# Single changes to a minibinder against a DUF7768 protein

The target was a DUF7768 domain-containing protein from Bacillota, possibly just one domain of it. Its site spanned helices, strands and loops, and mixed aromatic and aliphatic side chains with charged ones.

Target sequence: MLITNAKYLKKIVKENSRIYVCSPLSAHTKGGIQLNMLSARDKCNYLNGMFKDTNVKVWASHSYLPMFLDDNVLSERELAIKFGMELLSISDILYVFGDKISSGMKNEIMYAISNNIPIVYESNVKHKLFKFLKEE

Starting minibinder, 70 residues: VTEEQRKEAREYVERAVKRTEEERGFTRSGSAPGLDELFAYLEDNGMTKEETKLYMEAFVEVRAERRAAQ

Backbone model:
Amino acid sequence: MLITNAKYLKKIVKENSRIYVCSPLSAHTKGGIQLNMLSARDKCNYLNGMFKDTNVKVWASHSYLPMFLDDNVLSERELAIKFGMELLSISDILYVFGDKISSGMKNEIMYAISNNIPIVYESNVKHKLFKFLKEE
Amino acid sequence: VTEEQRKEAREYVERAVKRTEEERGFTRSGSAPGLDELFAYLEDNGMTKEETKLYMEAFVEVRAERRAAQ
């Protein structure tokens, strides 16, 4: 099981890799949710730029879903979660960043571990990620 | 949302999932729809909430059925 720092991302990405972006969405306010969406989109743009001459795909379902689905409506939140997990099931790398490991992120991380999907993390989330993993 | 719209979403998603599983997502220049094309379609085309839910539900259903068949 590979779990490594994002500075080594280029060493594990292949020509056609699919990168699933794992970061927080939920927040107390619509403004906070919007910031989380923009952060995910910004990360996707960064990664797409890094691999622009390849067939690499970068996926962040939560970068656009709140435009259409209300995270505070349980049935819509559950659908978004199921959709993201199915998308992760066909992904090659889980890219983790943010200021916390939310419950949704925990599910994605556990799925990646169970399915031997490499996890790549940014330094600022390292402590919280490894604290969560120690509880395994 | 009509039954015809539901059928169209299901058929679109079935083709996209099958192509993705066979060719790992049309990583070159596929002429048939893939999952990355689905996301671009949803994002770019001003999809209504109901249309988005329809395609997302179809994706979840198709994936679940494929897992159960294994």

All structures and outcomes here were computed predictions, and none was checked by experiment. Each design made one change to the parent, meaning the best design up to that point. The starting binder could not be placed reliably on the target.

## Aspartate in place of Val60

Aspartate in place of Val60, in the binder's third helix, gave a predicted loss. A small hydrophobic side chain became a charged one, but with neither version reliably placed, no contact could be blamed.

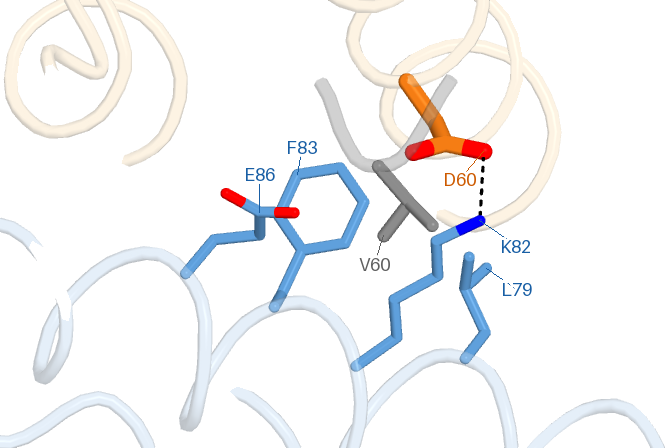
Binder Val60 (gray) and its aspartate replacement (orange), with target Leu79, Lys82, Phe83 and Glu86 (blue). Each close-up shows one of several predicted models, with close polar atoms joined by dashes; the text counts only contacts that most of the models share.

## Glutamine in place of Phe59

With glutamine in place of Phe59, also in the third helix, the design ranked lower. Trading a ring for an amide removed hydrophobic surface, though the binder's position remained too uncertain to explain the result.

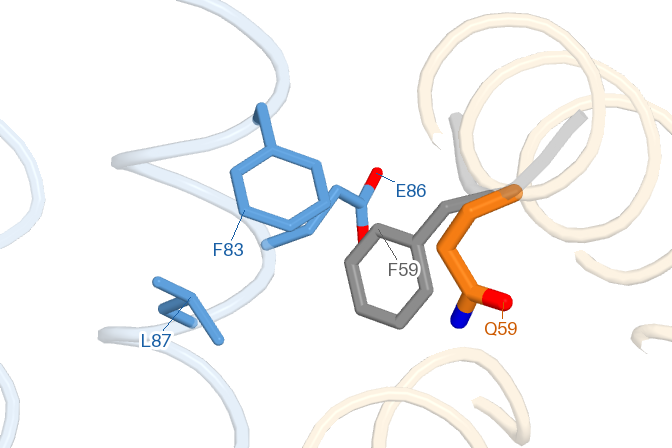
Glutamine replacing binder Phe59, with target Phe83, Glu86 and Leu87.

## Methionine in place of Leu35

Methionine in place of Leu35, in the second helix, left the ranking about level. The side chain stayed hydrophobic and similar in size, and the binder still had no settled orientation. Leucine was retained.

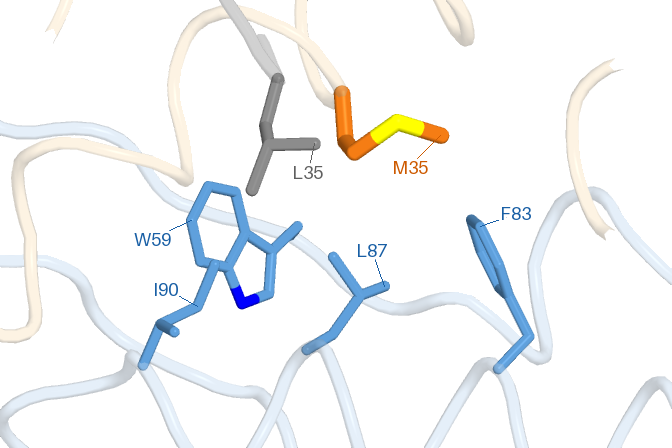
Methionine replacing binder Leu35, with target Trp59, Phe83, Leu87 and Ile90.

## Phenylalanine in place of Glu57

Phenylalanine in place of Glu57, in the third helix, made no appreciable difference. Exchanging a charge for an aromatic ring did not settle the binder on the target, and the change was dropped.

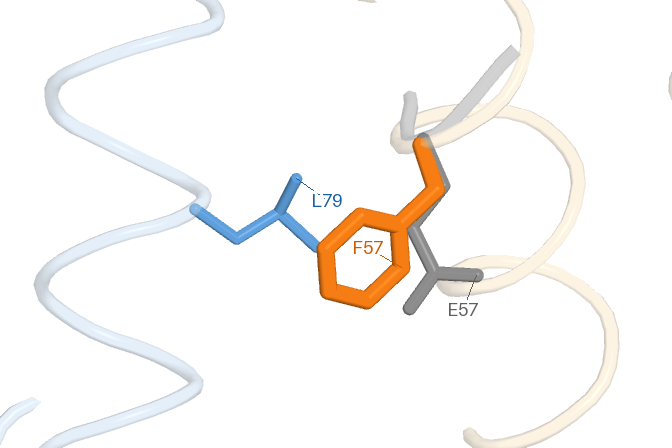
Phenylalanine replacing binder Glu57, with target Leu79.

## Valine in place of Arg67

Valine in place of Arg67, late in the third helix, ranked lower. A long positive side chain was lost, but there were no trustworthy contacts to interpret. The starting sequence remained the parent.

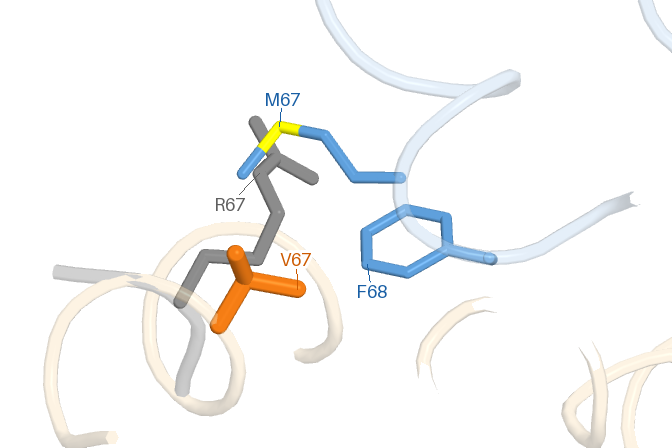
Valine replacing binder Arg67, with target Met67 and Phe68 and the parent overlaid on the new pose.

## Leucine in place of Met56

Leucine in place of Met56, in the third helix, brought a predicted gain and was carried forward. The binder now had a defined position, with Leu56 against target Leu65, Leu69, Leu79 and Phe83. Branched and less flexible than methionine, leucine plausibly fitted this hydrophobic patch more snugly.

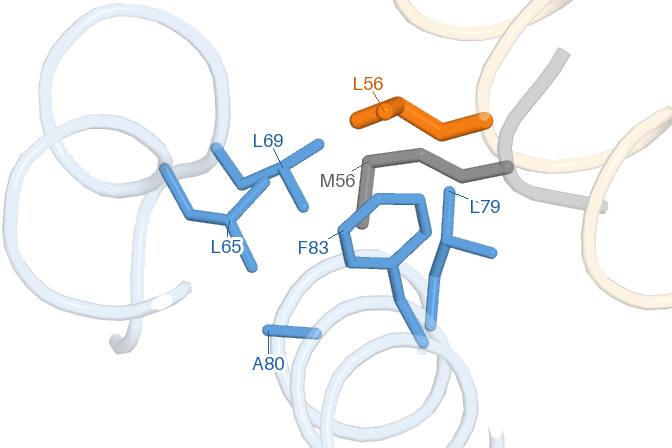
Leucine replacing binder Met56, with target Leu65, Leu69, Leu79 and Phe83.

## Isoleucine in place of Lys53

The modelled interface improved with isoleucine in place of Lys53, a helical turn from Leu56, and this design became the parent. Lysine had lain against target Leu69 and formed a salt bridge with Glu76. Isoleucine contacted Leu69 and Leu79, so extending the hydrophobic patch may have outweighed the lost charge pair. The binder also shifted: its Glu23 paired with target Lys57, its Phe39 met Ser61, and its Lys49 reached Glu76.

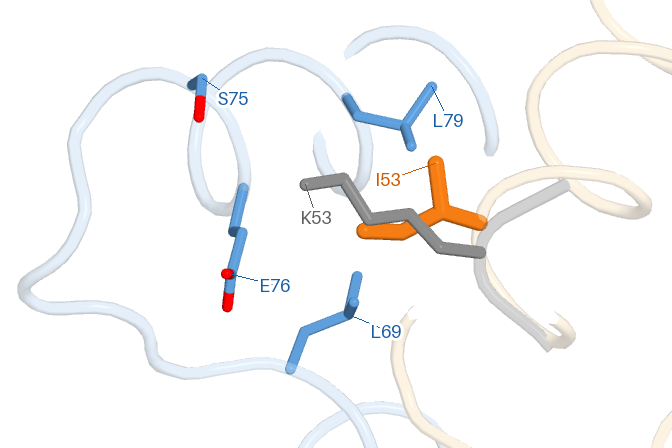
Isoleucine replacing binder Lys53, with target Leu69, Glu76 and Leu79.

## Lysine in place of Arg28

Lysine in place of Arg28, in a binder loop, was essentially neutral and was not kept. Arginine had no consistent partner, and lysine, with the same charge, only grazed target Asn55. A new contact between binder Glu43 and target Tyr64 brought no evident benefit.

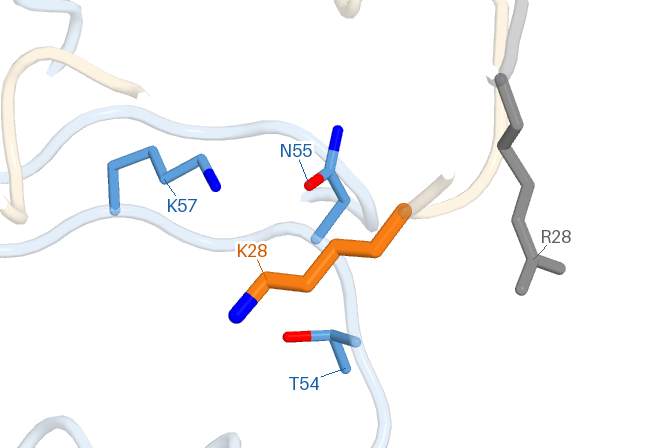
Lysine replacing binder Arg28, with target Thr54, Asn55 and Lys57 and the parent overlaid on the new pose.

## Glutamate in place of Arg24

Glutamate in place of Arg24, in the first helix, produced a predicted loss. Arginine had made a backbone hydrogen bond to target Asn16 and a salt bridge with Asp92, while resting against Arg18 despite their like charges. Glutamate paired with Arg18 but gave up the other partners. The binder moved, gaining some hydrophobic contacts while its Thr20 lost a hydrogen bond to Arg18 and its Glu23 and Asp36 lost contacts with Lys57. Relieving one repulsion apparently did not repay the disturbance to this polar network.

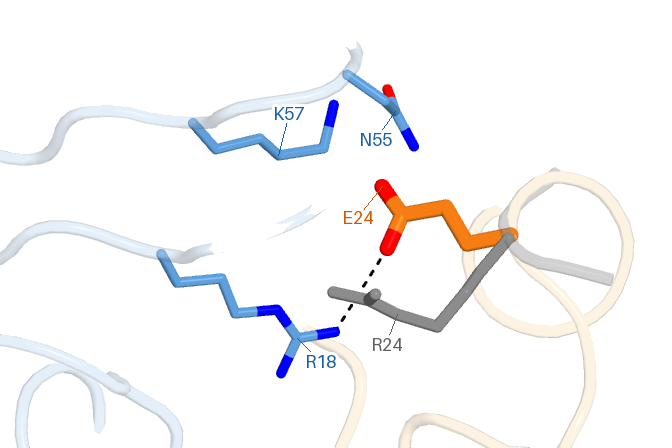
Glutamate replacing binder Arg24, with target Arg18, Asn55 and Lys57 and the parent overlaid on the new pose.

## Lysine in place of Glu21

The design with lysine in place of Glu21, in the first helix, ranked lower. Glutamate had only brushed target Arg18, and lysine found no lasting partner. The binder shifted, losing contacts with Arg18 and the salt bridge from its Glu23 to target Lys57. Extra positive charge may have been unwelcome near these basic residues.

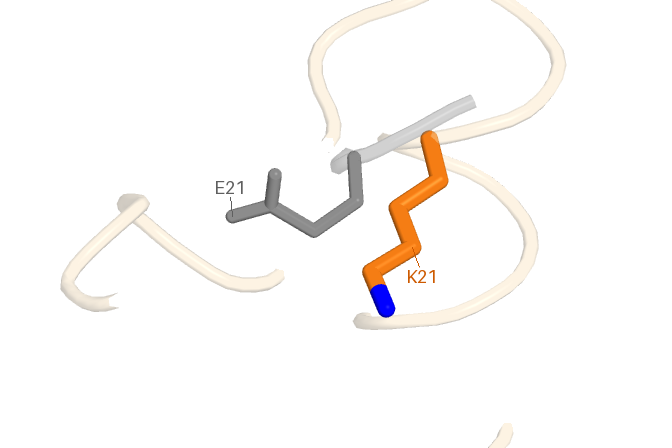
Lysine replacing binder Glu21, with the parent overlaid on the new pose and no target residue near enough to draw.

## Arginine in place of Asp36

With arginine in place of Asp36, in the second helix, the modelled interface deteriorated. Aspartate had sat against target Trp59 and Lys57, forming a salt bridge with the latter. Arginine instead hydrogen-bonded to Asn48 and the backbone of Val58, and binder Phe39 left target Ser61. The new bonds probably did not make up for the complementary charge.

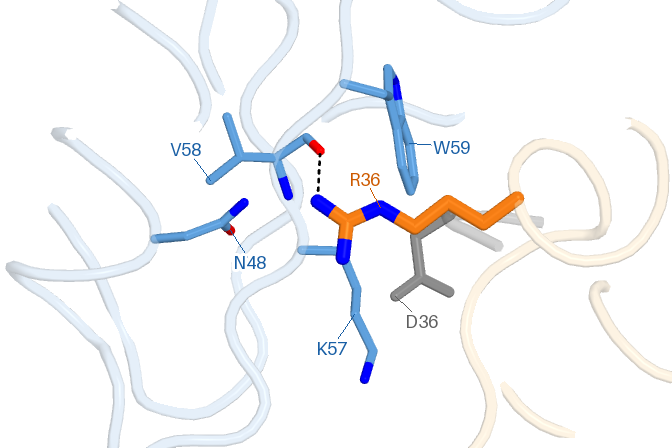
Arginine replacing binder Asp36, with target Asn48, Lys57, Val58 and Trp59.

## Isoleucine in place of Glu57

Isoleucine in place of Glu57, in the third helix, caused a large predicted loss. Both side chains touched target Leu79, so the local contact did not explain it. The cost may have come from a shift of the binder, which separated its Leu38 from target Phe83 and its Phe39 from Ser61 and Leu65. Phenylalanine had been neutral here, but before there was a defined interface to disturb.

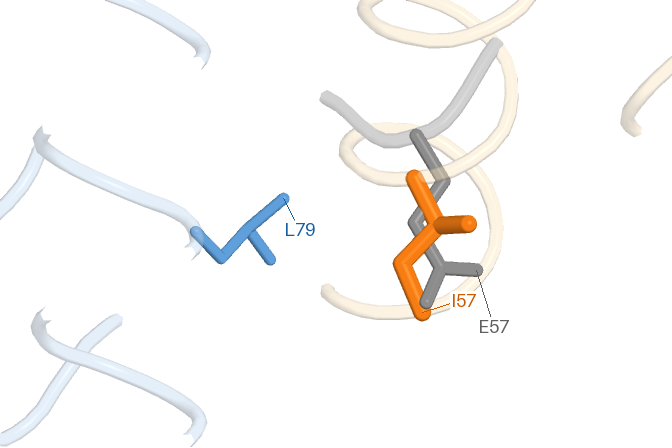
Isoleucine replacing binder Glu57, with target Leu79.

## Isoleucine in place of Thr52

Isoleucine in place of Thr52, in the third helix, ranked alongside the parent and was not adopted. Either residue leaned on target Phe68. Neither the added hydrophobicity nor a new contact between binder Thr20 and target Trp59 yielded a clear advantage.

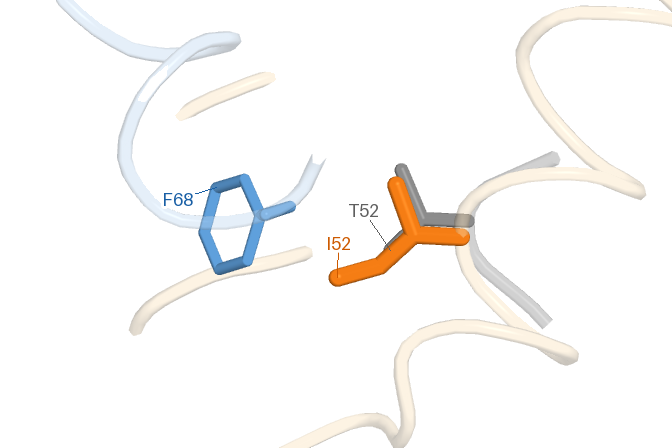
Isoleucine replacing binder Thr52, with target Phe68.

## Phenylalanine in place of Arg24

The modelled interface deteriorated sharply with phenylalanine in place of Arg24. The ring lay against target Asn55, abandoning arginine's contacts with Asn16, Arg18 and Asp92. Binder Glu23 and Asp36 also lost their salt bridges to target Lys57, although some hydrophobic contacts formed elsewhere. Together with the glutamate result, this suggested that the position depended on arginine's reach, charge and hydrogen bonding.

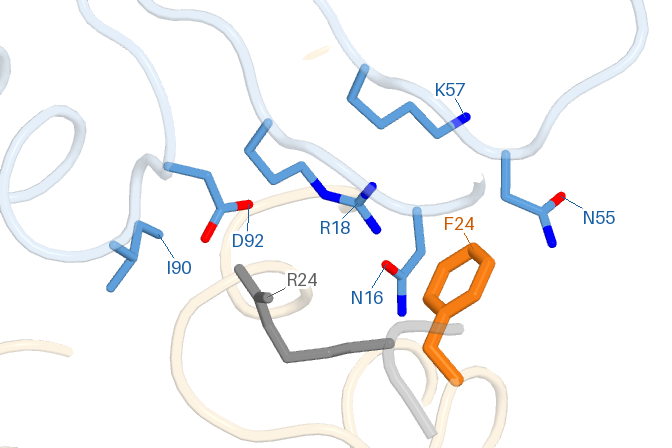
Phenylalanine replacing binder Arg24, with target Asn16, Arg18, Asn55, Lys57 and Asp92.

## Serine in place of Glu23

Serine in place of Glu23, in the first helix, scarcely moved the ranking, and glutamate stayed. A salt bridge with target Lys57 gave way to a hydrogen bond with Arg18, while binder Thr20 met target Trp59. The bridge seemed replaceable.

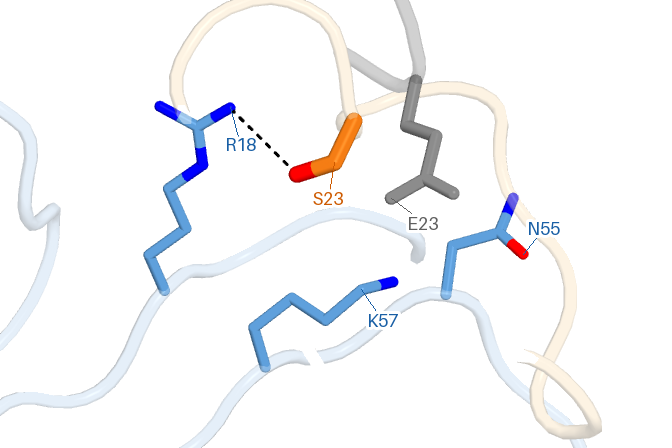
Serine replacing binder Glu23, with target Arg18, Asn55 and Lys57.

## Methionine in place of Leu56

Methionine in place of Leu56, restoring the starting residue, ranked far lower. It reached the same target residues, Leu65, Leu69, Leu79 and Phe83, but the binder's first helix lost contacts with target Arg18 and Lys57 while its second gained others. Both directions of this exchange favored leucine, suggesting that shape mattered even when the partners were identical.

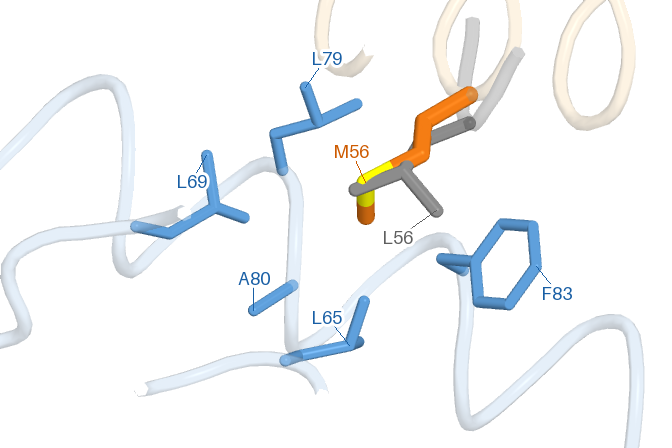
Methionine replacing binder Leu56, with target Leu65, Leu69, Leu79 and Phe83.

## Alanine in place of Leu35

Alanine in place of Leu35, in the second helix, gave a predicted gain and became part of the parent. Leucine had only skimmed target Trp59 and Ile90, whereas alanine nestled against Trp59 and Leu87. Binder Arg24 and Arg28 gained hydrogen bonds to the backbones of target Asn16 and Ser89, respectively, although binder Thr20, Glu23 and Lys49 each lost a contact. The smaller side chain probably allowed a closer approach, which the earlier methionine would not have offered.

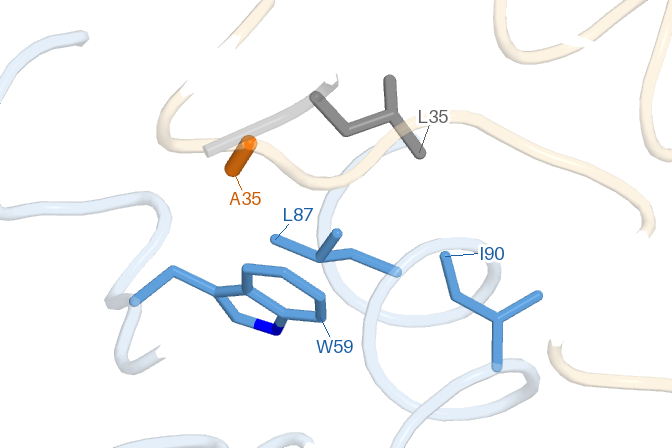
Alanine replacing binder Leu35, with target Trp59, Leu87 and Ile90.

## Tyrosine in place of Met47

Tyrosine in place of Met47, in the loop before the third helix, led to a large predicted loss. Methionine had made glancing contact with target Phe68, tyrosine had no stable partner, and binder Lys49 regained packing against target Glu76. These small differences did not account for so large a drop.

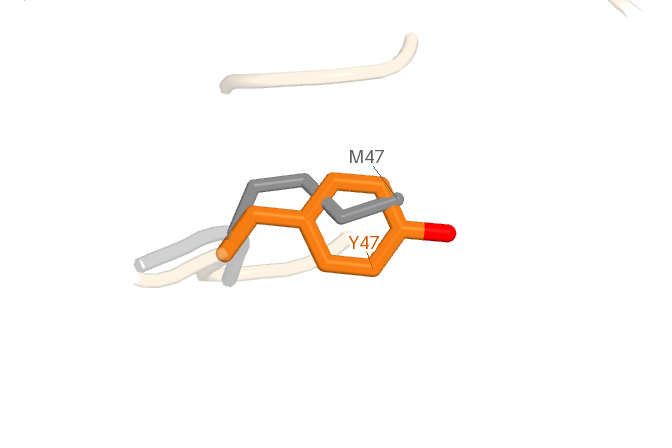
Tyrosine replacing binder Met47, with the parent overlaid on the new pose and no target residue near enough to draw.

## Leu56, Ile53 and Ala35 together

The best design carried leucine in place of Met56, isoleucine in place of Lys53 and alanine in place of Leu35. It ranked far higher than the start, and its interface was predicted with confidence.

Final sequence: VTEEQRKEAREYVERAVKRTEEERGFTRSGSAPGADELFAYLEDNGMTKEETILYLEAFVEVRAERRAAQ

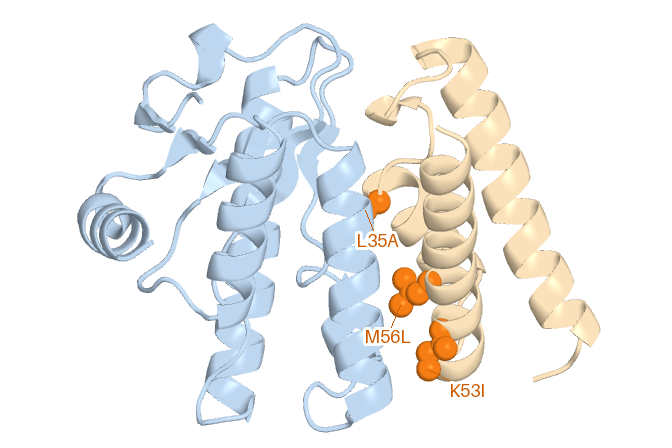
The final complex, with the target pale blue, the binder pale orange and the changed side chains Ala35, Ile53 and Leu56 as orange spheres.

The predictions favored a binder that covered the target's hydrophobic surface with well-fitted side chains: leucine at 56 against target Leu65, Leu69, Leu79 and Phe83, isoleucine at 53 beside it, and a small residue at 35 against Trp59 and Leu87. Binder Leu38, Phe39, Phe59 and Val60 also gathered around target Phe83. The first two were never varied, but the early losses with polar residues at 59 and 60 were consistent with this arrangement.

Around that center, the predictions favored complementary charges, with binder Arg24 facing target Asp92 and binder Asp36 facing Lys57. The final model also paired binder Arg63 and Arg67 with target Glu86, and binder Lys49 with Glu76.

The changes to avoid, by the same predictions, were charge reversals at binder positions 21, 24 and 36, valine at 67 and, above all, phenylalanine at 24, tyrosine at 47, methionine at 56 and isoleucine at 57. Greater hydrophobicity helped at 53 but not at 52 or 57, so its value appeared to depend on the fit at each position.